Design review: an antibody Fv against a YozE family protein

The target is a YozE family protein from Mesorhizobium, and the binder is an antibody Fv, with residues numbered sequentially along each chain.

Target sequence: MTFNEFITSRRVVDNPYGDFIKQAQGDQCFPAIENWEQIVEYIRDRRLRRGATAAALTVWRHYLSKTRLN

Starting design: VH: QVQLVQSGAEVKKTGSSVKVSCKASGYSGLPPQFHWVRQAPGQALEWMGHFFTRSGNAKYNDKFKGRVTLTVDRSMSTAYMELSSLRSEDTAMYYCKTDSQSRLYWGQGTMVTVSS VL: DIVMTQSPDSLAVSLGERATINCKSSQSLYASSGGKSFITWYQQKPGQPPKLLIYWGSNRASGVPDRFSGSGSGTDFTLTISSLQAEDVAVYYCQNPGKYPLTFGQGTKVEIK

Folding the sequences together gives this model.
Amino acid sequence: MTFNEFITSRRVVDNPYGDFIKQAQGDQCFPAIENWEQIVEYIRDRRLRRGATAAALTVWRHYLSKTRLN
Amino acid sequence: QVQLVQSGAEVKKTGSSVKVSCKASGYSGLPPQFHWVRQAPGQALEWMGHFFTRSGNAKYNDKFKGRVTLTVDRSMSTAYMELSSLRSEDTAMYYCKTDSQSRLYWGQGTMVTVSS
Amino acid sequence: DIVMTQSPDSLAVSLGERATINCKSSQSLYASSGGKSFITWYQQKPGQPPKLLIYWGSNRASGVPDRFSGSGSGTDFTLTISSLQAEDVAVYYCQNPGKYPLTFGQGTKVEIK
């Protein structure tokens, strides 16, 4: 399962985790993501607001837990 | 506004190499990645690979098996695609593509014609 | 590799009528939870680079008219033009944008009948 596939399956909840999902699902050119450094570059390029890195890290860790168990 | 300007058309012989440039302008820094996509006349689009600008890592379509090299010159804000051991079937329009601030940008294309 | 197969290869539609383009992937590009796919659709006119139409399976890109819509599930995806306009004459491509290698469909040429 790729990170992009994981993003498509996430429900947008009303919290920082969900804010990142909403950003990603609303991005018309969300990049193929293979590692954390690419998410950091994404956040910088999109000029996402303060707290976005922490939110994205929560999403990334959840993704990694799903791929390791499956 | 981001613009991608590619180098001019190339006419090459089989067995030689071509290096296409793609200069990004209107950007504060470099885009996070550059994609290269080609299209032979009357044919479908074909993804060649992409380059991640900060890490310097590239991902290639295995169809090209080491004939493609993607690089970036940060000081000139320019991405490069080099295709070696050219064949007649490499005759195509070559596009660079990037994303920035949730917008997709394409270069104008570079026609590469390969003849014996 | 994920093979993207479009049908038909060519389509002639009268002005104002519905045009339907199908795309089939060799592997699932649809997330059943949330009901989204990550298929991308492009429009390409002669002598121009491709233009983004649809992202995440069903979202219209900025500036794309609402007559364009994307849908689908599993391995089967559809681009629909609800009322064909003269400016919609182009080749349309579906794309796998997220599983390496990134792959395009062979294209569907849309013409006015």
């Amino acid at each position: 399962m790729t990170f992009n596939e994981f993003i498509t399956s996430r429900r947008v909840v009303d919290n920082p985790y969900g804010d990142f999902i909403k950003q990603a699902q609303g991005d018309q050119c969300f990049p193929a993501i293979e590692n954390w450094e690419q998410i950091v570059e994404y956040i910088r390029d999109r000029r996402l607001r303060r707290g976005a890195t922490a939110a994205a890290l929560t999403v990334w860790r959840h993704y990694l837990s799903k791929t390791r168990l499956n | 506004q981001v613009q991608l300007v590619q180098s001019g058309a190339e006419v090459k012989k089989t067995g030689s190499s071509v290096k296409v440039s793609c200069k990004a302008s209107g950007y504060s820094g470099l885009p996070p990645q550059f994609h290269w996509v080609r299209q032979a006349p009357g044919q479908a689009l074909e993804w060649m690979g992409h380059f991640f600008t900060r890490s310097g890592n590239a991902k290639y379509n295995d169809k090209f098996k080491g004939r493609v090299t993607l690089t970036v010159d940060r000081s000139m804000s320019t991405a490069y695609m080099e295709l070696s051991s050219l064949r007649s079937e490499d005759t195509a329009m070559y596009y660079c593509k990037t994303d920035s601030q949730s917008r997709l940008y394409w270069g104008q294309g570079t026609m590469v014609t390969v003849s014996s | 590799d994920i093979v993207m197969t479009q049908s038909p290869d060519s389509l002639a539609v009268s002005l104002g009528e519905r045009a339907t383009i199908n795309c089939k992937s060799s592997q699932s590009l649809y997330a059943s939870s949330g009901g989204k796919s990550f298929i991308t659709w492009y429009q390409q006119k002669p002598g121009q680079p491709p233009k983004l139409l649809i992202y995440w399976g069903s979202n219209r890109a900025s500036g794309v008219p609402d007559r364009f819509s994307g849908s689908g599930s599993g391995t089967d995806f559809t681009l629909t033009i609800s009322s064909l306009q003269a400016e919609d004459v182009a080749v349309y491509y579906c794309q796998n944008p997220g599983k390496y290698p990134l792959t395009f469909g062979q294209g569907t040429k849309v013409e006015i009948k």

Nobody measured binding here: the structures, and the effect reported for every change, were computed by a structure prediction model.

The first mutant carried three changes: heavy-chain Y27R in CDR-H1, light-chain Y55F in the framework beside CDR-L2, and light-chain K99R in CDR-L3. In the starting design, the current lead at this point, Y27 hydrogen-bonded to target D45. Y55 packed against target G26, D27 and Q28, and its side chain hydrogen-bonded to the backbone of G26. K99 packed on target E5 and formed a salt bridge with it.

The mutant was level with the current lead by the score, so the starting design was kept. R27 had no lasting contact with the target. F55 kept the packing but lost the hydrogen bond, and R99 kept the salt bridge to E5 while packing on T2 instead. Two of the three changes preserved the main character of the old residue, which may be why little moved overall.

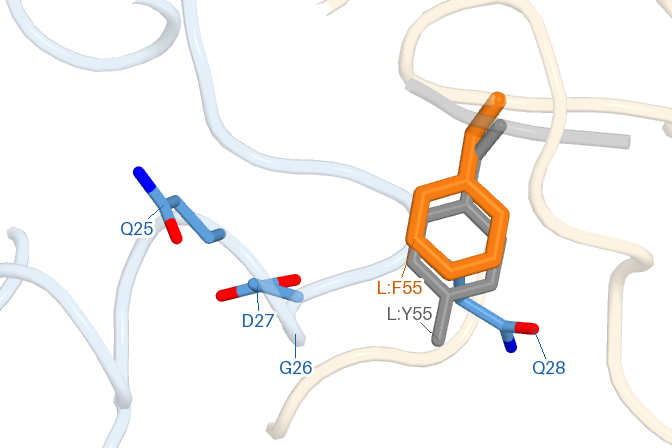
Close-up of light-chain Y55F with target residues Q25, G26, D27 and Q28; the old side chain is gray, the new one orange and the target blue. These views use one predicted model apiece and draw its polar contacts as dashes; the text follows the consensus of the predictions, so the two can differ.

The next mutant had a single change, heavy-chain P32L in CDR-H1. P32 packed on target D45, a helix residue, and made no other listed contact.

This mutant was predicted to bind much more tightly than the current lead, and P32L was carried forward. L32 packed on target P31, E41, Y42 and D45. Nearby, heavy-chain F52 gained packing on P31 and E41, and heavy-chain S55 gained a hydrogen bond to E41, while Y27 lost its bond to D45. The likely reason is size: leucine offers a larger greasy side chain than proline, and here it covered more of the target.

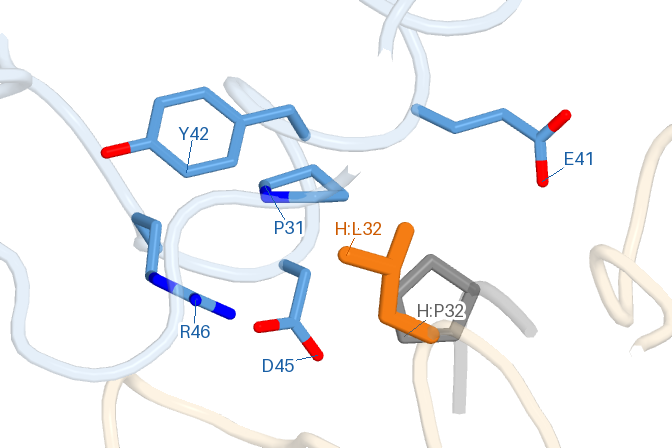
Close-up of heavy-chain P32L with target residues P31, E41, Y42, D45 and R46.

Heavy-chain S102G, in CDR-H3, was then tried alone. S102 hydrogen-bonded to target D27 and R46, packed on R46, and used its backbone to hydrogen-bond to Q28.

The model predicted no real change in binding, and the current lead stayed in place. G102 had no side chain with which to reach D27 or R46, but its backbone bond to Q28 survived. The lost side-chain contacts therefore seem to have contributed little to the prediction.

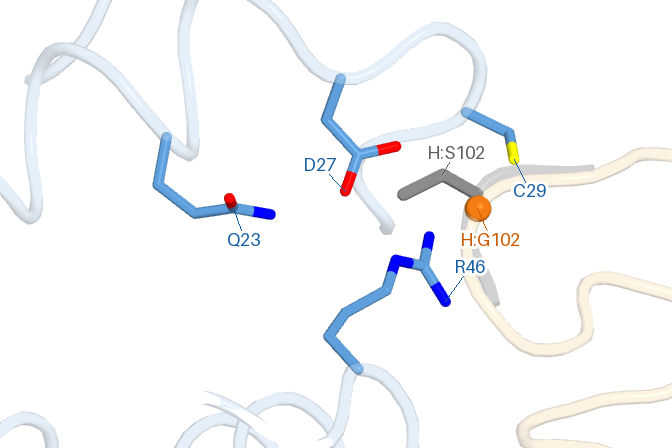
Close-up of heavy-chain S102G with target residues Q23, D27, C29 and R46.

Three changes came together in the following mutant: heavy-chain R54Y and N57D, both in CDR-H2, and light-chain S28T in CDR-L1. R54 packed on target E41 and R44 and made a backbone hydrogen bond to E41, though its positive charge lay close to that of R44. N57 hydrogen-bonded to target Q38. S28 made only slight contact with E5.

As a predicted binder, this mutant was about equal to the current lead, which was retained. Y54 kept the packing and the backbone bond without the like charge near R44. D57 hydrogen-bonded to N35 as well as Q38, and T28 remained marginal. The contacts do not explain why these apparent gains brought no benefit.

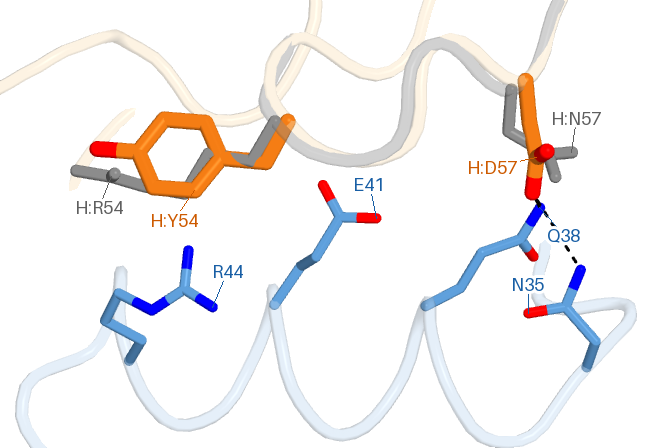
Close-up of heavy-chain R54Y and N57D with target residues N35, Q38, E41 and R44.

Another mutant changed three light-chain residues: F38N in CDR-L1, Y55L in the framework and W56I in CDR-L2. F38 packed on target N4. Y55 covered G26, D27 and Q28 and hydrogen-bonded to the G26 backbone. W56 packed on I7, T8, A24, Q25 and F30, and its side chain hydrogen-bonded to the backbone of A24, Q25 and D27.

The combination was predicted to impair binding severely, and none of it was carried forward. N38 lost its steady contact, L55 packed only on Q28, and I56 made no more than light contact with Q25. Light-chain L52 and S62 also lost their contacts with Q28. Losing so much aromatic surface at once probably hurt, but the mutant cannot say which change mattered most.

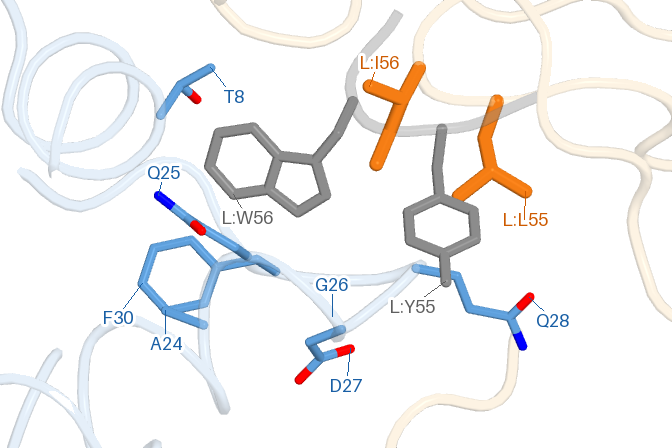
Close-up of light-chain W56I and Y55L with target residues T8, A24, Q25, G26, D27, Q28 and F30.

Light-chain Y100P, in CDR-L3, was examined by itself. Y100 packed on target A32 and E34, and its side chain hydrogen-bonded to the A32 backbone.

By the score, the mutant was neither superior nor inferior, so the current lead did not change. P100 still packed on A32 but lost E34 and the hydrogen bond. Elsewhere, heavy-chain N57 gained a hydrogen bond to N35, and light-chain K99 stopped packing on E5. A compact nonpolar residue was apparently enough against A32.

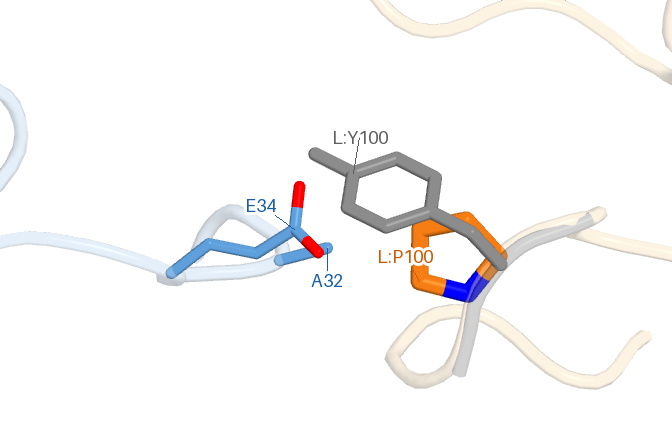
Close-up of light-chain Y100P with target residues A32 and E34.

Light-chain F38Y, in CDR-L1, was also a lone change. F38 packed on target N4, near one end of the light-chain contact area.

The predicted binding was essentially unchanged, and the current lead was kept. Y38 made only slight contact with N4 and E5. The ring was retained and only a hydroxyl added, so a small effect is unsurprising, although the weaker contact shows no compensating gain.

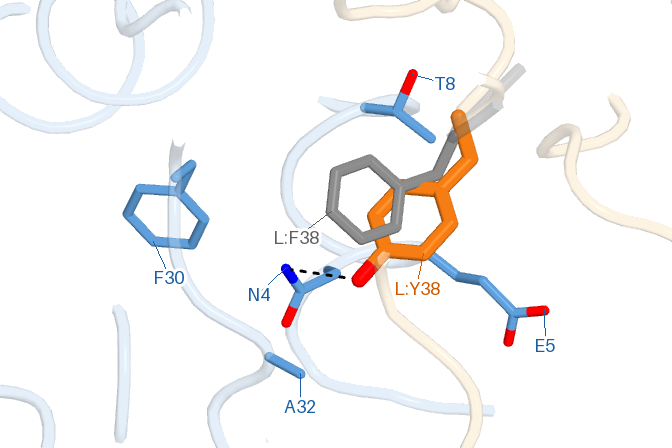
Close-up of light-chain F38Y with target residues N4, E5, T8, F30 and A32.

At the edge of CDR-H1, heavy-chain S28D was tested alone. S28 hydrogen-bonded to target R47 through both its backbone and its side chain.

The mutant was no better and no worse as a predicted binder, and the current lead remained. D28 kept the backbone bond, packed on R47 and formed a salt bridge with it. Heavy-chain S55 also gained packing on E37, while light-chain K99 lost packing on E5. The opposite charge suited R47, but since serine already bonded to that residue, the salt bridge may have added little.

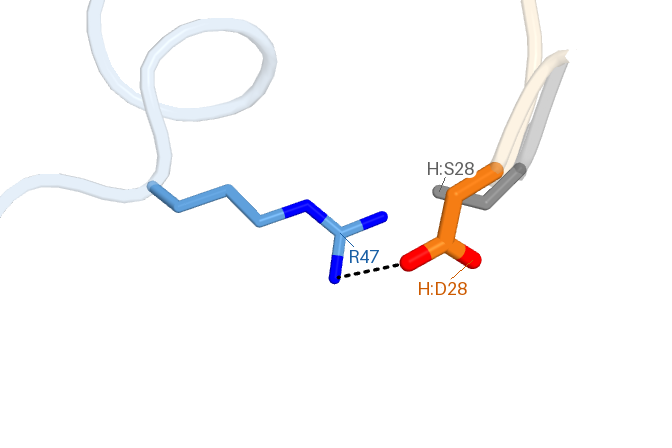
Close-up of heavy-chain S28D with target residue R47.

Heavy-chain F52K put a charged residue in the middle of CDR-H2. F52 packed on target P31, Q38 and E41.

This was a poorer predicted binder than the current lead, and the change was dropped. K52 packed only on Q38. Around it, L32 lost Y42, and R54 lost both its packing on E41 and its backbone bond there. Lysine's charged end is a poor substitute for an aromatic ring beside P31, which probably explains part of the loss.

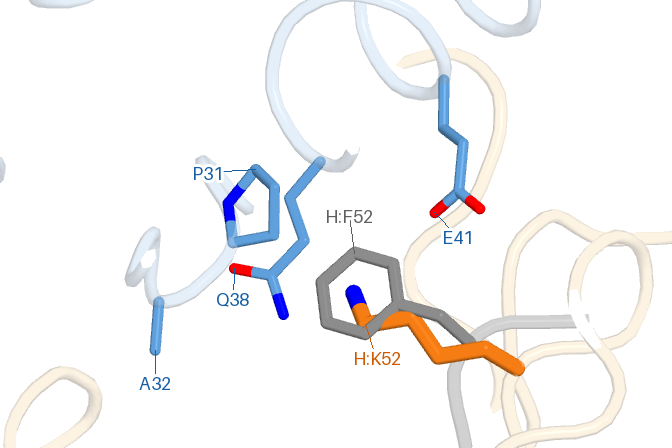
Close-up of heavy-chain F52K with target residues P31, A32, Q38 and E41.

The following mutant combined heavy-chain F52T and N57D, both in CDR-H2, with light-chain Y55L in the framework. F52 packed on target P31, Q38 and E41, and N57 hydrogen-bonded to Q38. Y55 packed on G26, D27 and Q28 and bonded to the G26 backbone.

It was predicted to bind far more weakly, leaving the current lead in place. The model could not place the new residues reliably, so their contacts cannot be described. Two large aromatic side chains had been replaced by smaller ones, a plausible source of trouble, but the blame cannot be divided among the three changes.

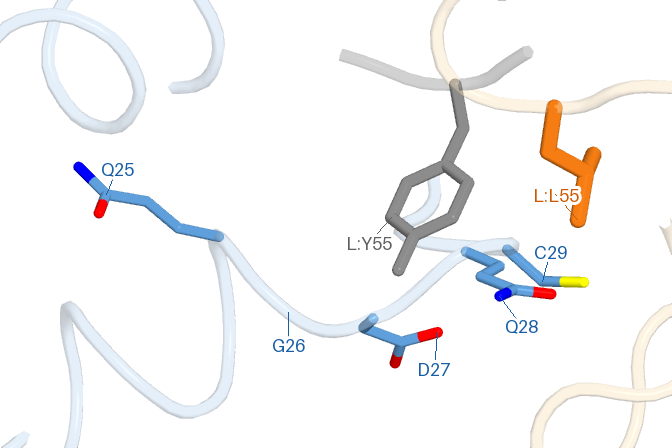
Close-up of light-chain Y55L with target residues Q25, G26, D27, Q28 and C29.

Heavy-chain P31I in CDR-H1 was joined by light-chain Y30F in CDR-L1 and Y100F in CDR-L3. P31 lay at the margin of target D45, and Y30 only grazed E5 and T8. Y100 packed on A32 and E34 and hydrogen-bonded to the A32 backbone.

The score separated this mutant from the current lead by no meaningful margin, and the lead was kept. I31 stayed marginal, F30 lost steady contact, and F100 kept its packing without the hydrogen bond. Heavy-chain L30 gained packing on D45, L32 a backbone bond to D45, and K59 packing on E34; light-chain F38 lost N4 and K99 lost T2. These scattered gains and losses may have offset one another.

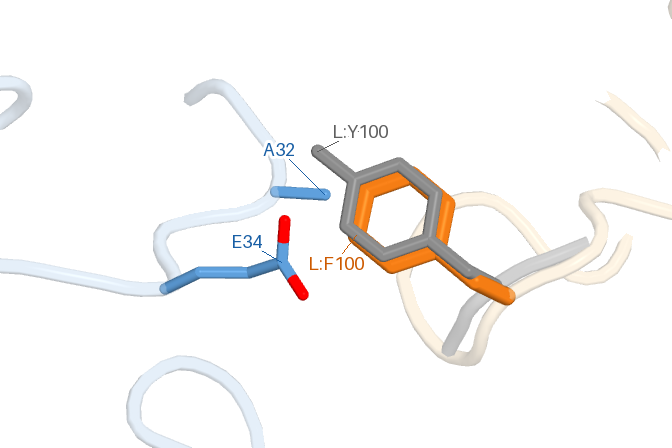
Close-up of light-chain Y100F with target residues A32 and E34.

Two CDR-H3 changes, heavy-chain S100V and L104P, were paired with light-chain S37E in CDR-L1. S100 hydrogen-bonded to target D45. L104 made light contact with C29, and S37 did the same with T8.

The mutant was inferior by the score, and its changes were not kept. V100 made only slight contact with D45 and R46, P104 packed on C29, and E37 had no steady contact. Heavy-chain Q101 gained packing on R47. Valine cannot replace serine's side-chain hydrogen bond to D45, a possible reason for the loss, though no change was isolated.

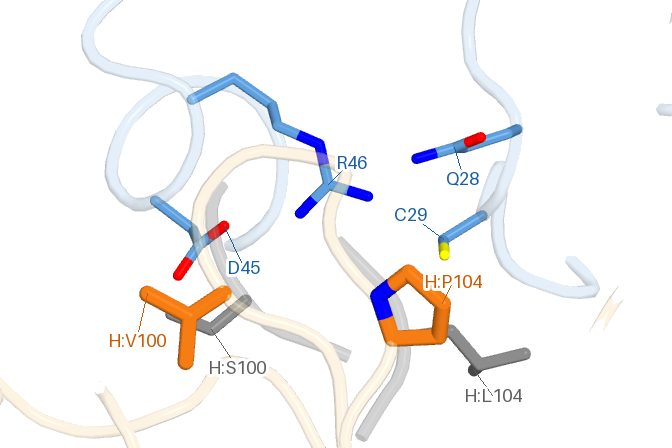
Close-up of heavy-chain S100V and L104P with target residues Q28, C29, D45 and R46.

Another triple mutant contained heavy-chain S28N in CDR-H1, light-chain G35E in CDR-L1 and light-chain Y100S in CDR-L3. S28 bonded to target R47 through backbone and side chain, G35 lay lightly against T8, and Y100 packed on A32 and E34 while bonding to the A32 backbone.

Predicted binding held steady, with no reason to replace the current lead. N28 kept only the backbone bond, E35 had no steady contact, and S100 barely reached E34. Light-chain L102 gained packing on A32, heavy-chain K59 on E34, and N57 a bond to N35, while K99 lost packing on E5. The new contact from L102 may have helped cover for the smaller serine.

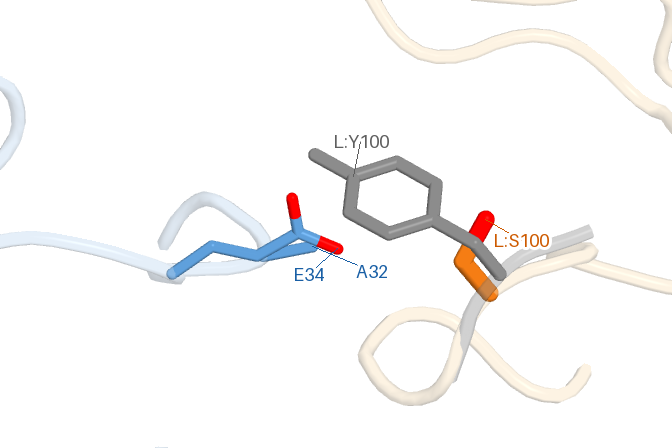
Close-up of light-chain Y100S with target residues A32 and E34.

Heavy-chain N57Q in CDR-H2 was combined with light-chain G35T in CDR-L1 and Y100P in CDR-L3. N57 hydrogen-bonded to target Q38, and G35 made slight contact with T8. Y100 packed on A32 and E34 and bonded to the A32 backbone.

This mutant was predicted to improve binding, and all three changes entered the current lead. Q57 hydrogen-bonded to N35, E37 and Q38 and packed on Q38; T35 had no steady contact, and P100 kept A32. Heavy-chain S55 gained packing on E37 and K59 on E34, while K99 lost packing on E5. Y100P alone had been neutral, so glutamine's longer polar side chain is the likelier contributor, but G35T was never separated from it.

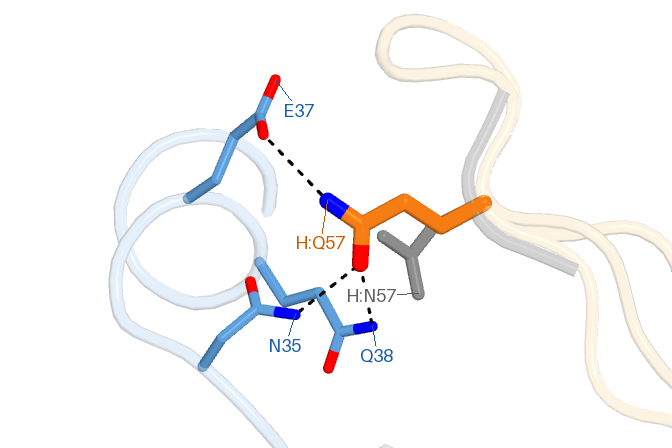
Close-up of heavy-chain N57Q with target residues N35, E37 and Q38.

With those changes in place, heavy-chain L32Q was tried in CDR-H1. L32 packed on target P31, E41, Y42 and D45 and made a backbone hydrogen bond to D45.

The result was a much poorer predicted binder, and L32 was retained. Q32 packed on Y42 and D45 and hydrogen-bonded to R46, but lost P31 and E41. R54 also lost its backbone bond to E41, Q57 its packing on Q38, and S102 its packing on R46. A polar side chain probably suits this partly greasy contact less well than leucine, even with a new hydrogen bond.

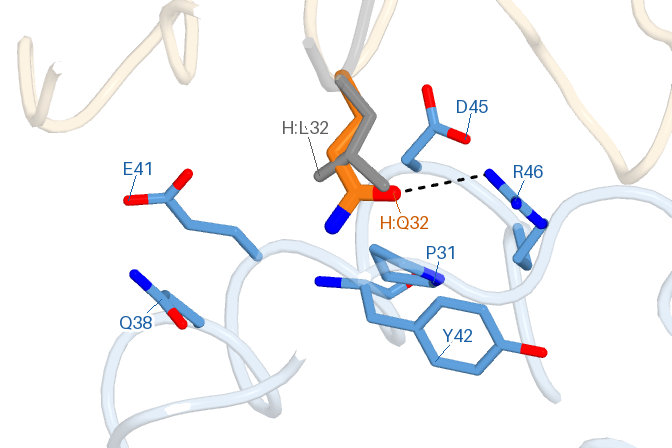
Close-up of heavy-chain L32Q with target residues P31, Q38, E41, Y42, D45 and R46.

The last mutant joined heavy-chain F52Y in CDR-H2, heavy-chain L104I in CDR-H3 and light-chain L29I in CDR-L1. F52 packed on target P31, Q38 and E41, L104 packed on C29, and L29 made slight contact with E5 and T8.

It matched the current lead in predicted binding and did not displace it. Y52 kept Q38 and E41, lost P31, and hydrogen-bonded to the A32 backbone. I104 still packed on C29, and I29 barely met E5. Light-chain F38 gained packing on E5 and T8, while A31 lost its backbone bond to T8. All three changes were conservative in size and character, which fits the flat result.

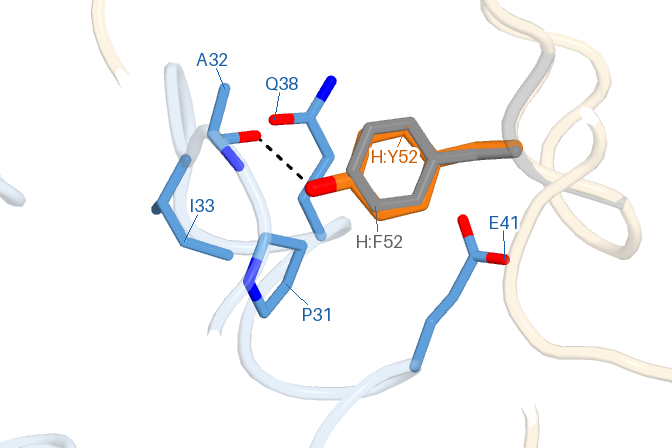
Close-up of heavy-chain F52Y with target residues P31, A32, I33, Q38 and E41.

The overall best was the design carrying heavy-chain P32L and N57Q with light-chain G35T and Y100P, predicted to bind much more tightly than the starting design.

Final design: VH: QVQLVQSGAEVKKTGSSVKVSCKASGYSGLPLQFHWVRQAPGQALEWMGHFFTRSGQAKYNDKFKGRVTLTVDRSMSTAYMELSSLRSEDTAMYYCKTDSQSRLYWGQGTMVTVSS VL: DIVMTQSPDSLAVSLGERATINCKSSQSLYASSGTKSFITWYQQKPGQPPKLLIYWGSNRASGVPDRFSGSGSGTDFTLTISSLQAEDVAVYYCQNPGKPPLTFGQGTKVEIK

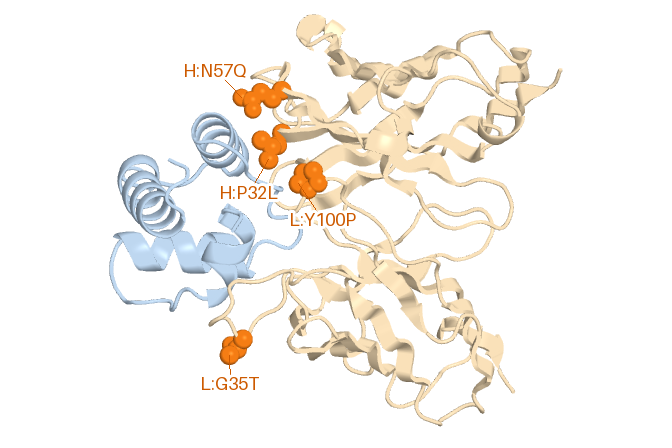
The whole final complex, with the target pale blue, the binder pale orange and the side chains that differ from the start shown as orange spheres.

The predictions favor a binder that sets greasy and aromatic side chains against this target and surrounds them with polar ones. Heavy-chain position 32 gave the clearest lesson: leucine was strongly favored over both proline and glutamine, packing across P31, E41, Y42 and D45. Heavy-chain position 52 wants an aromatic ring; phenylalanine served well, tyrosine was tolerated in company, and lysine alone was worse. Threonine there appeared only in a poor combination.

At heavy-chain position 57, a long, uncharged polar side chain looks promising beside N35, E37 and Q38, although glutamine's benefit was never isolated. On the light chain, Y55 and W56 make broad contacts around A24 to Q28, and keeping their aromatic rings is the cautious choice. Phenylalanine at 55 was tolerated within a combination; leucine there appeared only in two much weaker mutants, both with other changes.

Some positions look forgiving. Light-chain position 100 accepted proline alone, and phenylalanine or serine in combinations, without a predicted loss. Heavy-chain S102G and S28D were also neutral, so an added or removed polar contact need not shift the prediction. Heavy-chain K59 and D99 form salt bridges with E34 and R46, but neither was varied, so their importance remains open.

The main things to avoid are a polar residue at heavy-chain 32, a lysine at heavy-chain 52, and the loss of several light-chain aromatics at once.